# A nanobody against a GNAT family N-acetyltransferase

The target is a GNAT family N-acetyltransferase from Ruoffia, possibly a single domain of the protein.

Target sequence: MLINLVDKDPDVIKAVADLWLTVNLEVHDFVDPAYWTSHYDDVLSAFHEANMVLYQEDNRLLGFVGMTGDYIAGIFIEKESRHRGIGSQLLTYLKSQHKSLTLSVYSRNSQAIQFYKRHGFQFIEECLDEETQEREWLMTWTTT

Starting nanobody: EVQLVESGGGLVQAGGSLRLSCVASGIDRGLPHMAWYRQPPGNERDWVATIKDWILNYADSVKGRFTVSRDNAKNTLYLQMNSLEPEDTATYYCWDHYSDIWGQGTLVTVSS

Residues are numbered sequentially along each chain, without an antibody numbering scheme. All structures and outcomes here are computed predictions, untested by experiment.

The starting binder reaches the target with all its CDR loops. In CDR2, W54 sits among the target's W20, A46, F47, G66, A73 and F76, and I55 lies against the target's helical W20, Y35 and H39. Binder K52 forms salt bridges with target D129 and E136. In CDR1, R29 rests on target T102 and P32 on target Y71. In CDR3, H97 and Y98 cover a strand surface that includes the target's S104, C127 and L138.

## Step 1: H33Y + L56Y + D100N

H33Y + L56Y + D100N gives a predicted gain. In CDR1, H33 hydrogen-bonds to target E131, whereas the longer Y33 packs against target D129 and hydrogen-bonds to it and to the backbone of E130. Binder N57 picks up the bond to E131. Position 56 in CDR2 only grazes the target, and position 100 in CDR3 has no lasting contact, before or after.

Tyrosine's fit against this acidic loop is a plausible cause, though its effect is not isolated. All three substitutions are carried forward.

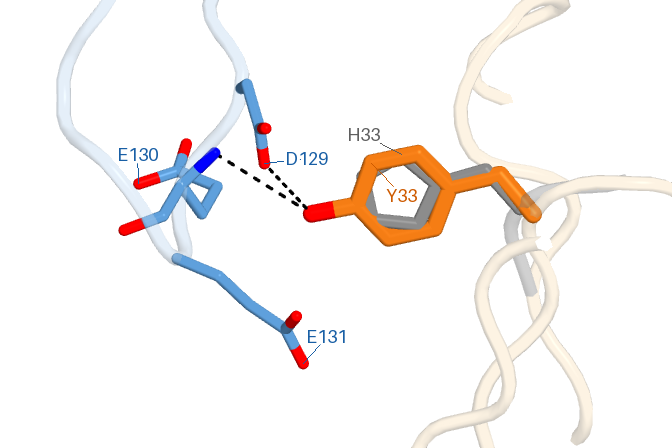
H33Y beside target D129, E130 and E131, with the old side chain gray, the new one orange and target residues blue. Throughout, dashed lines are the polar contacts of just the one model drawn; the description keeps to bonds found in a majority of the models.

## Step 2: Y33H + H97Y

Y33H + H97Y is predicted to diminish binding sharply. The restored H33 still touches target D129 but lacks tyrosine's hydrogen bonds. In CDR3, Y97 lies against target C127 and E130, giving up histidine's bond to the backbone of L128. Losing polar anchors on both sides may explain the drop, and the step 1 design stays.

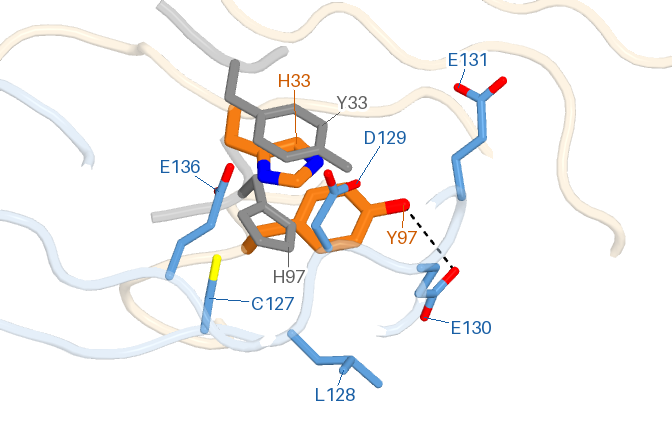
Y33H + H97Y with target C127, L128, D129, E130, E131 and E136.

## Step 3: D53F + S99R

With D53F + S99R, predicted binding is essentially unchanged. In CDR2, D53 packs only on target A73, while the phenylalanine ring extends over T68, Y71 and I72 as well. In CDR3, R99 adds a hydrogen bond to target Y71, and binder R29 moves from target T102 to a salt bridge with D70. However, binder Y33 loosens its hold on the acidic loop, which may cancel these additions. Neither substitution is kept.

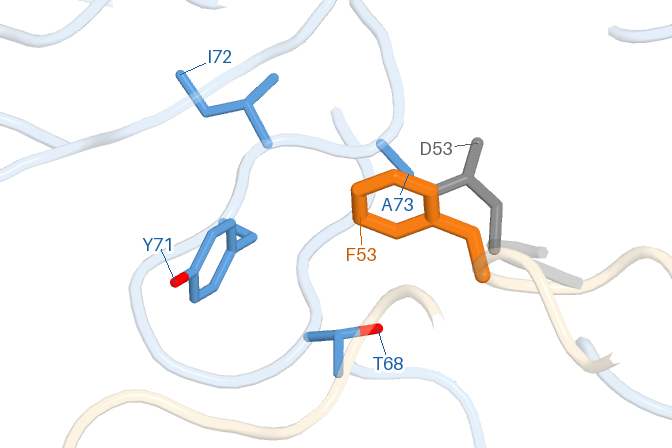
D53F with target T68, Y71, I72 and A73.

## Step 4: G30S + Y98F + S99R

G30S + Y98F + S99R makes the nanobody less likely to bind, by the model. S30 in CDR1 gains hydrogen bonds to the target backbone at T68 and D70, while R99 finds no stable partner. F98 preserves the ring's packing but, without a hydroxyl, cannot bond to target S104 and E136. Binder Y33 also leaves target D129. In this pose the polar losses seem to outweigh the gains, and the set is dropped.

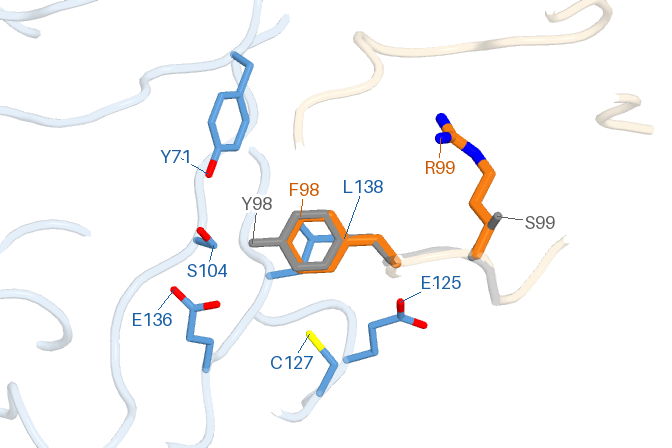
Y98F + S99R with target Y71, S104, E125, C127, E136 and L138.

## Step 5: Y33L + T50R + K52L

A large predicted loss follows Y33L + T50R + K52L. The model cannot place this binder reliably, so new contacts cannot be read. The leucines remove Y33's hydrogen bonds and K52's salt bridges, and a bulky arginine replaces a CDR2 threonine that only brushed target E131. Hydrocarbon probably suits the target's carboxylates poorly. The best design so far stands.

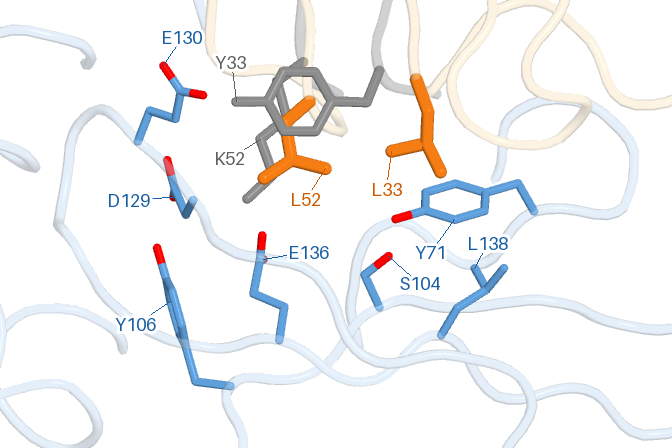
K52L + Y33L with target Y71, S104, Y106, D129, E130, E136 and L138.

## Step 6: K52L + I55L

K52L + I55L is predicted to diminish binding greatly, again leaving no trustworthy pose. Position 55, which packed on target Y35 and H39, changes only in branching, whereas position 52 loses the charge that paired with target D129 and E136. The recurrence of K52L makes it the likelier cause, without isolating it. Both are discarded.

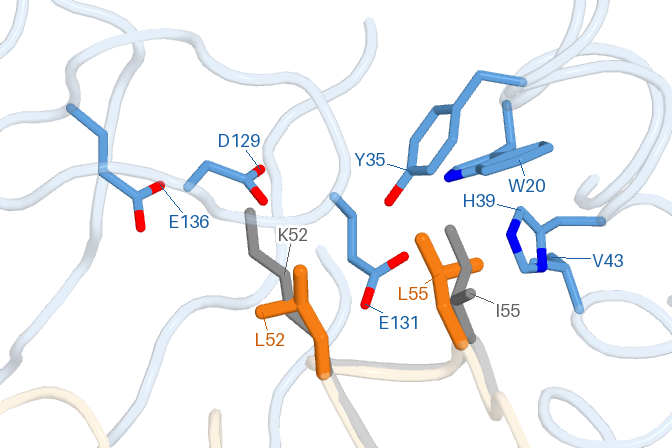
I55L + K52L with target W20, Y35, H39, V43, D129, E131 and E136.

## Step 7: D28E + P32R + Y33Q

The CDR1 set D28E + P32R + Y33Q brings a steep predicted loss. E28 gives up a faint contact with target D70. R32 keeps proline's packing on target Y71 and adds hydrogen bonds to Y71 and S104, but Q33 abandons D129 and E130 and merely skims E136. Polarity alone appears insufficient at position 33, and removing proline may also loosen the loop. None is retained.

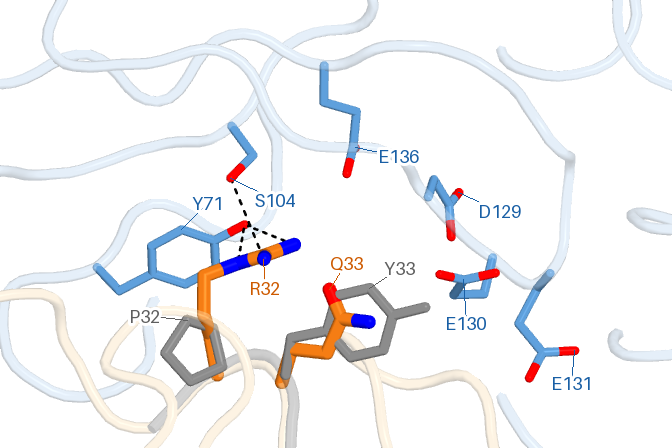
Y33Q + P32R with target Y71, S104, D129, E130, E131 and E136.

## Step 8: R29V + Y56N + N57E

By the model, R29V + Y56N + N57E is less likely to bind. The short V29 no longer reaches target T102, and position 56 remains marginal. In CDR2, E57 hydrogen-bonds to target Y35 but brings a negative charge close to D129 and E131, where asparagine had bonded to E131. Binder Y33 switches to target S104 and E136. Charge repulsion is a reasonable explanation, and the step 1 design remains.

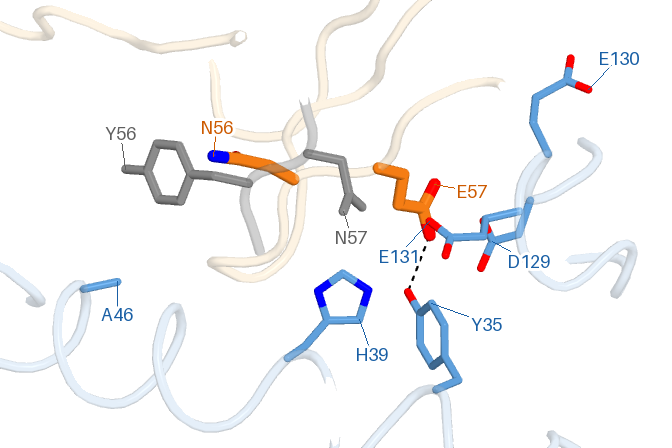
N57E + Y56N with target Y35, H39, A46, D129, E130 and E131.

## Step 9: T50L + Y98S

For T50L + Y98S, the predicted loss is large. L50 presses a nonpolar side chain against target E131. S98 retains a hydroxyl but is too short to reproduce tyrosine's hydrogen bonds or its packing on target S104, C127 and L138. Uncovering that strand surface is probably costly. The pair is set aside.

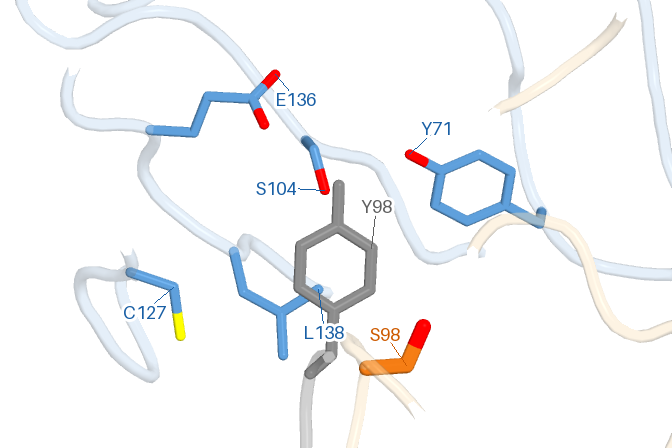
Y98S with target Y71, S104, C127, E136 and L138.

## Step 10: Y33L + Y56W + Y98W

Y33L + Y56W + Y98W is far less likely to bind, according to the model. L33 loses the acidic loop and hardly reaches target Y71 and S104. W56 settles against target D42, while W98 packs on target T102 and L138 without tyrosine's hydrogen bonds. The larger rings apparently cannot replace the lost polar contacts, so nothing is carried forward.

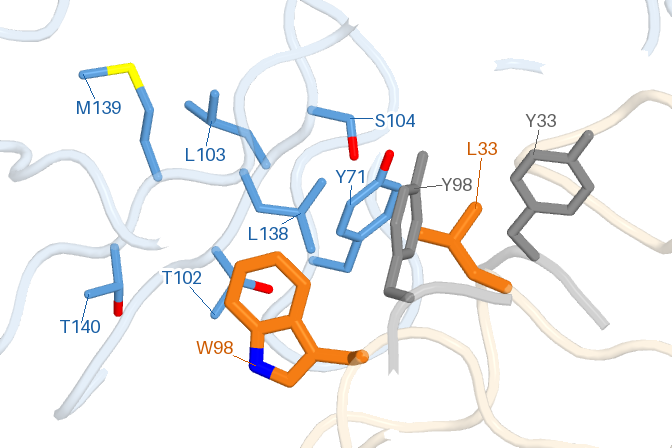
Y98W + Y33L with target Y71, T102, L103, S104, L138, M139 and T140.

## Step 11: T50N + W54V

T50N + W54V is predicted to diminish binding severely. N50 trades a slight touch on target E131 for one on D129. Tryptophan at 54 fills a largely hydrophobic pocket between the target's helices and strands, but valine reaches only V43 and A46, and the pose shifts. The vacated pocket is the probable cause. The best design so far is unchanged.

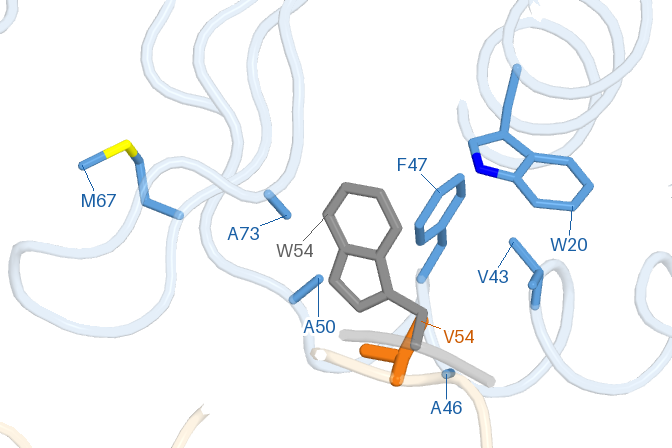
W54V with target W20, V43, A46, F47, A50, M67 and A73.

## Step 12: G30S + D53F + Y98F

G30S + D53F + Y98F is predicted to boost binding. The binder shifts, with F53 covering target T68, Y71, I72 and A73, and F98 exchanging tyrosine's hydrogen bonds for packing across target Y71, T102, L103, S104 and L138. S30 makes only glancing contact. Binder Y33 moves from target D129 to bond with E136, and framework Y37 bonds to target E130.

Each substitution appeared without benefit in step 3 or 4, both times alongside S99R. The phenylalanines may work together around target Y71, or R99 may have masked their value. All three are adopted.

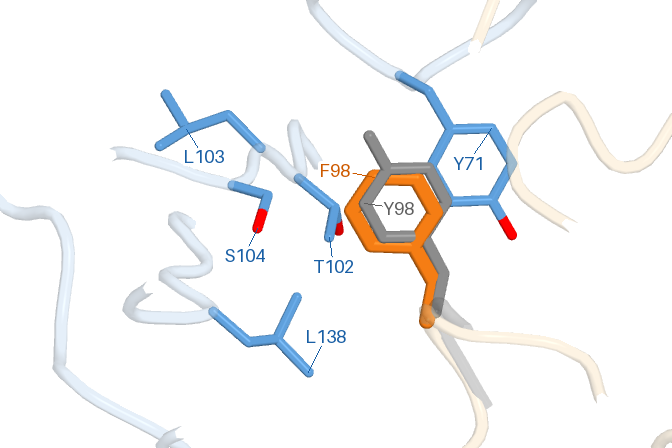
Y98F, with the old binder laid onto the new pose, beside target Y71, T102, L103, S104 and L138.

## Step 13: N57S + H97V

N57S + H97V yields a predicted gain over the step 12 design. In that design, N57 hydrogen-bonds to target Y35 and H39. The smaller serine bonds to E131 instead, and binder I55 gains packing on target Y35. V97 gives up histidine's bond to target S104 but contacts L138 as well as C127. A compact nonpolar group seems to suit that patch, although either substitution could be responsible. Both are kept.

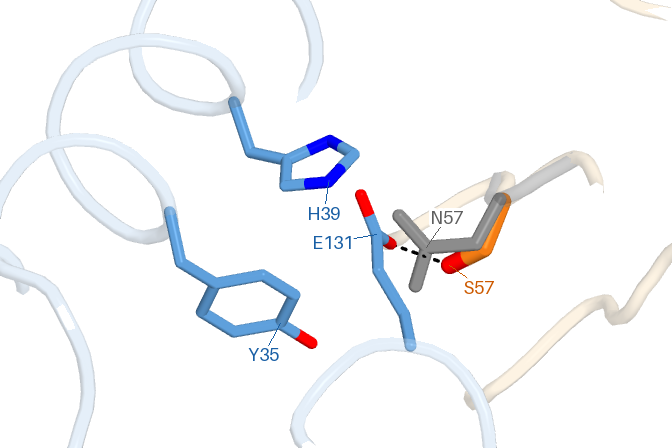
N57S with target Y35, H39 and E131.

## Step 14: P32Q + S57R

With P32Q + S57R comes a heavy predicted loss, and the model settles on no dependable pose. The pair removes proline's packing on target T68 and Y71 and serine's bond to target E131. Arginine might seem suited to an acidic neighbor, but its bulk or a more flexible CDR1 could interfere; there are no contacts to decide. The step 13 design stays.

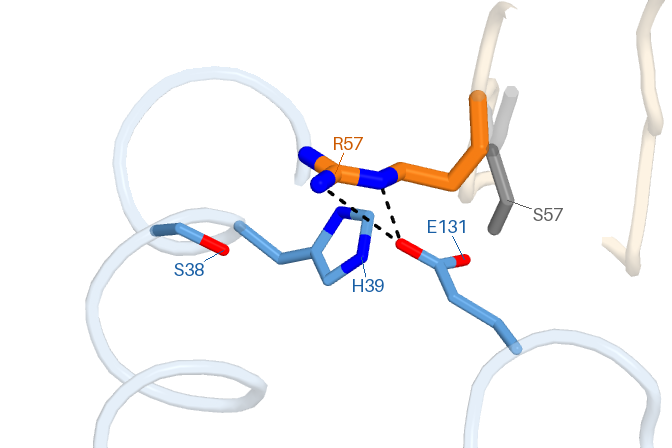
S57R with target S38, H39 and E131.

## Step 15: P32I + W54L + I55P

The model finds P32I + W54L + I55P much less likely to bind. I32 preserves contact with target T68 and Y71, but L54 holds only A46 of the pocket, and P55 slides from target Y35 toward D42 and V43. As the pose shifts, binder K52 loses its salt bridge to target D129. As with valine, an aliphatic side chain seems too small to replace W54. The set is rejected.

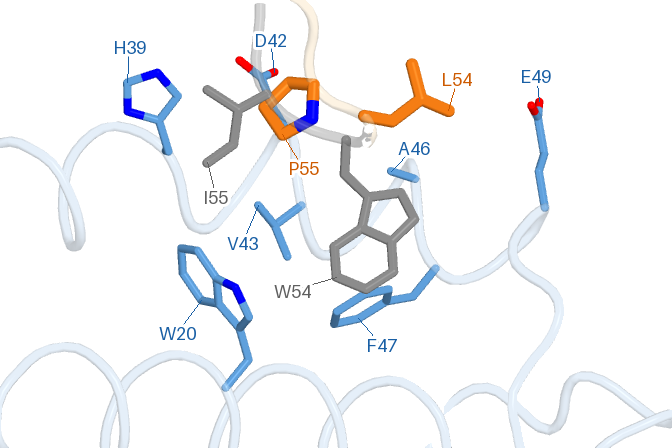
W54L + I55P with target W20, H39, D42, V43, A46, F47 and E49.

## Step 16: R29K + S30D + F53L

R29K + S30D + F53L is predicted to diminish binding. K29 loses arginine's hydrogen bond to target Y71, while D30 rests on target T68. L53 keeps much of phenylalanine's footprint but misses target I72, and binder P32 lifts off T68. Looser packing along this strand may account for the result. These substitutions are dropped.

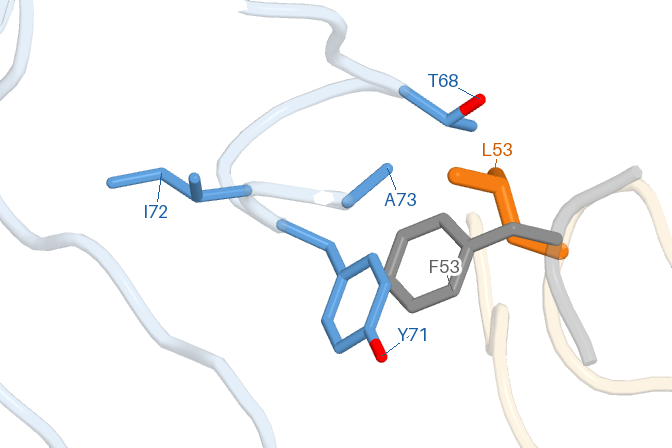
F53L with target T68, Y71, I72 and A73.

## Step 17: Y33L + F53Y + V97M

Y33L + F53Y + V97M also produces a predicted loss. L33 cannot keep the hydrogen bond to target E136. Y53 bonds to the backbone of target I72 but withdraws from T68 and Y71, and M97 simply repeats valine's contacts with target C127 and L138. Either of the first two changes could explain the decline, and none is kept.

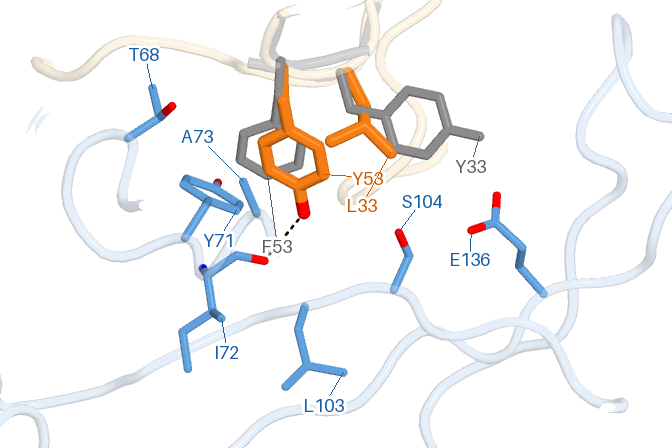
F53Y + Y33L with target T68, Y71, I72, A73, L103, S104 and E136.

## What the target wants

The best design overall comes from step 13. It carries G30S + H33Y + D53F + L56Y + N57S + H97V + Y98F + D100N, has a confidently modelled interface, and shows a large predicted gain over the start.

Final nanobody: EVQLVESGGGLVQAGGSLRLSCVASGIDRSLPYMAWYRQPPGNERDWVATIKFWIYSYADSVKGRFTVSRDNAKNTLYLQMNSLEPEDTATYYCWDVFSNIWGQGTLVTVSS

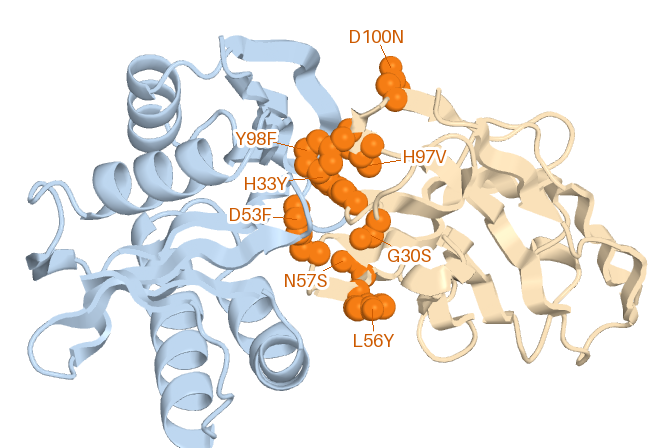
The whole final complex, with the target pale blue, the binder pale orange and side chains that differ from the start as orange spheres.

The predictions favor a hydrophobic center with a polar flank, though no substitution was tried alone. At the center, binder W54 fills the pocket around target W20, F47 and F76, with I55 against the neighboring helix. Phenylalanines at binder positions 53 and 98, together with P32, gather around target Y71, while a compact V97 covers target C127 and L138.

On the acidic flank, the predictions favor a positive charge and hydrogen-bond donors. Binder K52 pairs with target D129 and E136, Y33 bonds to E136, and a small S57 to E131. Binder Y37 and N100 add bonds to target E130 and E125.

The changes to avoid, by the model, are shrinking binder W54, removing the ring at 98, replacing Y33 or P32, losing the charge at 52, and placing glutamate or arginine at 57.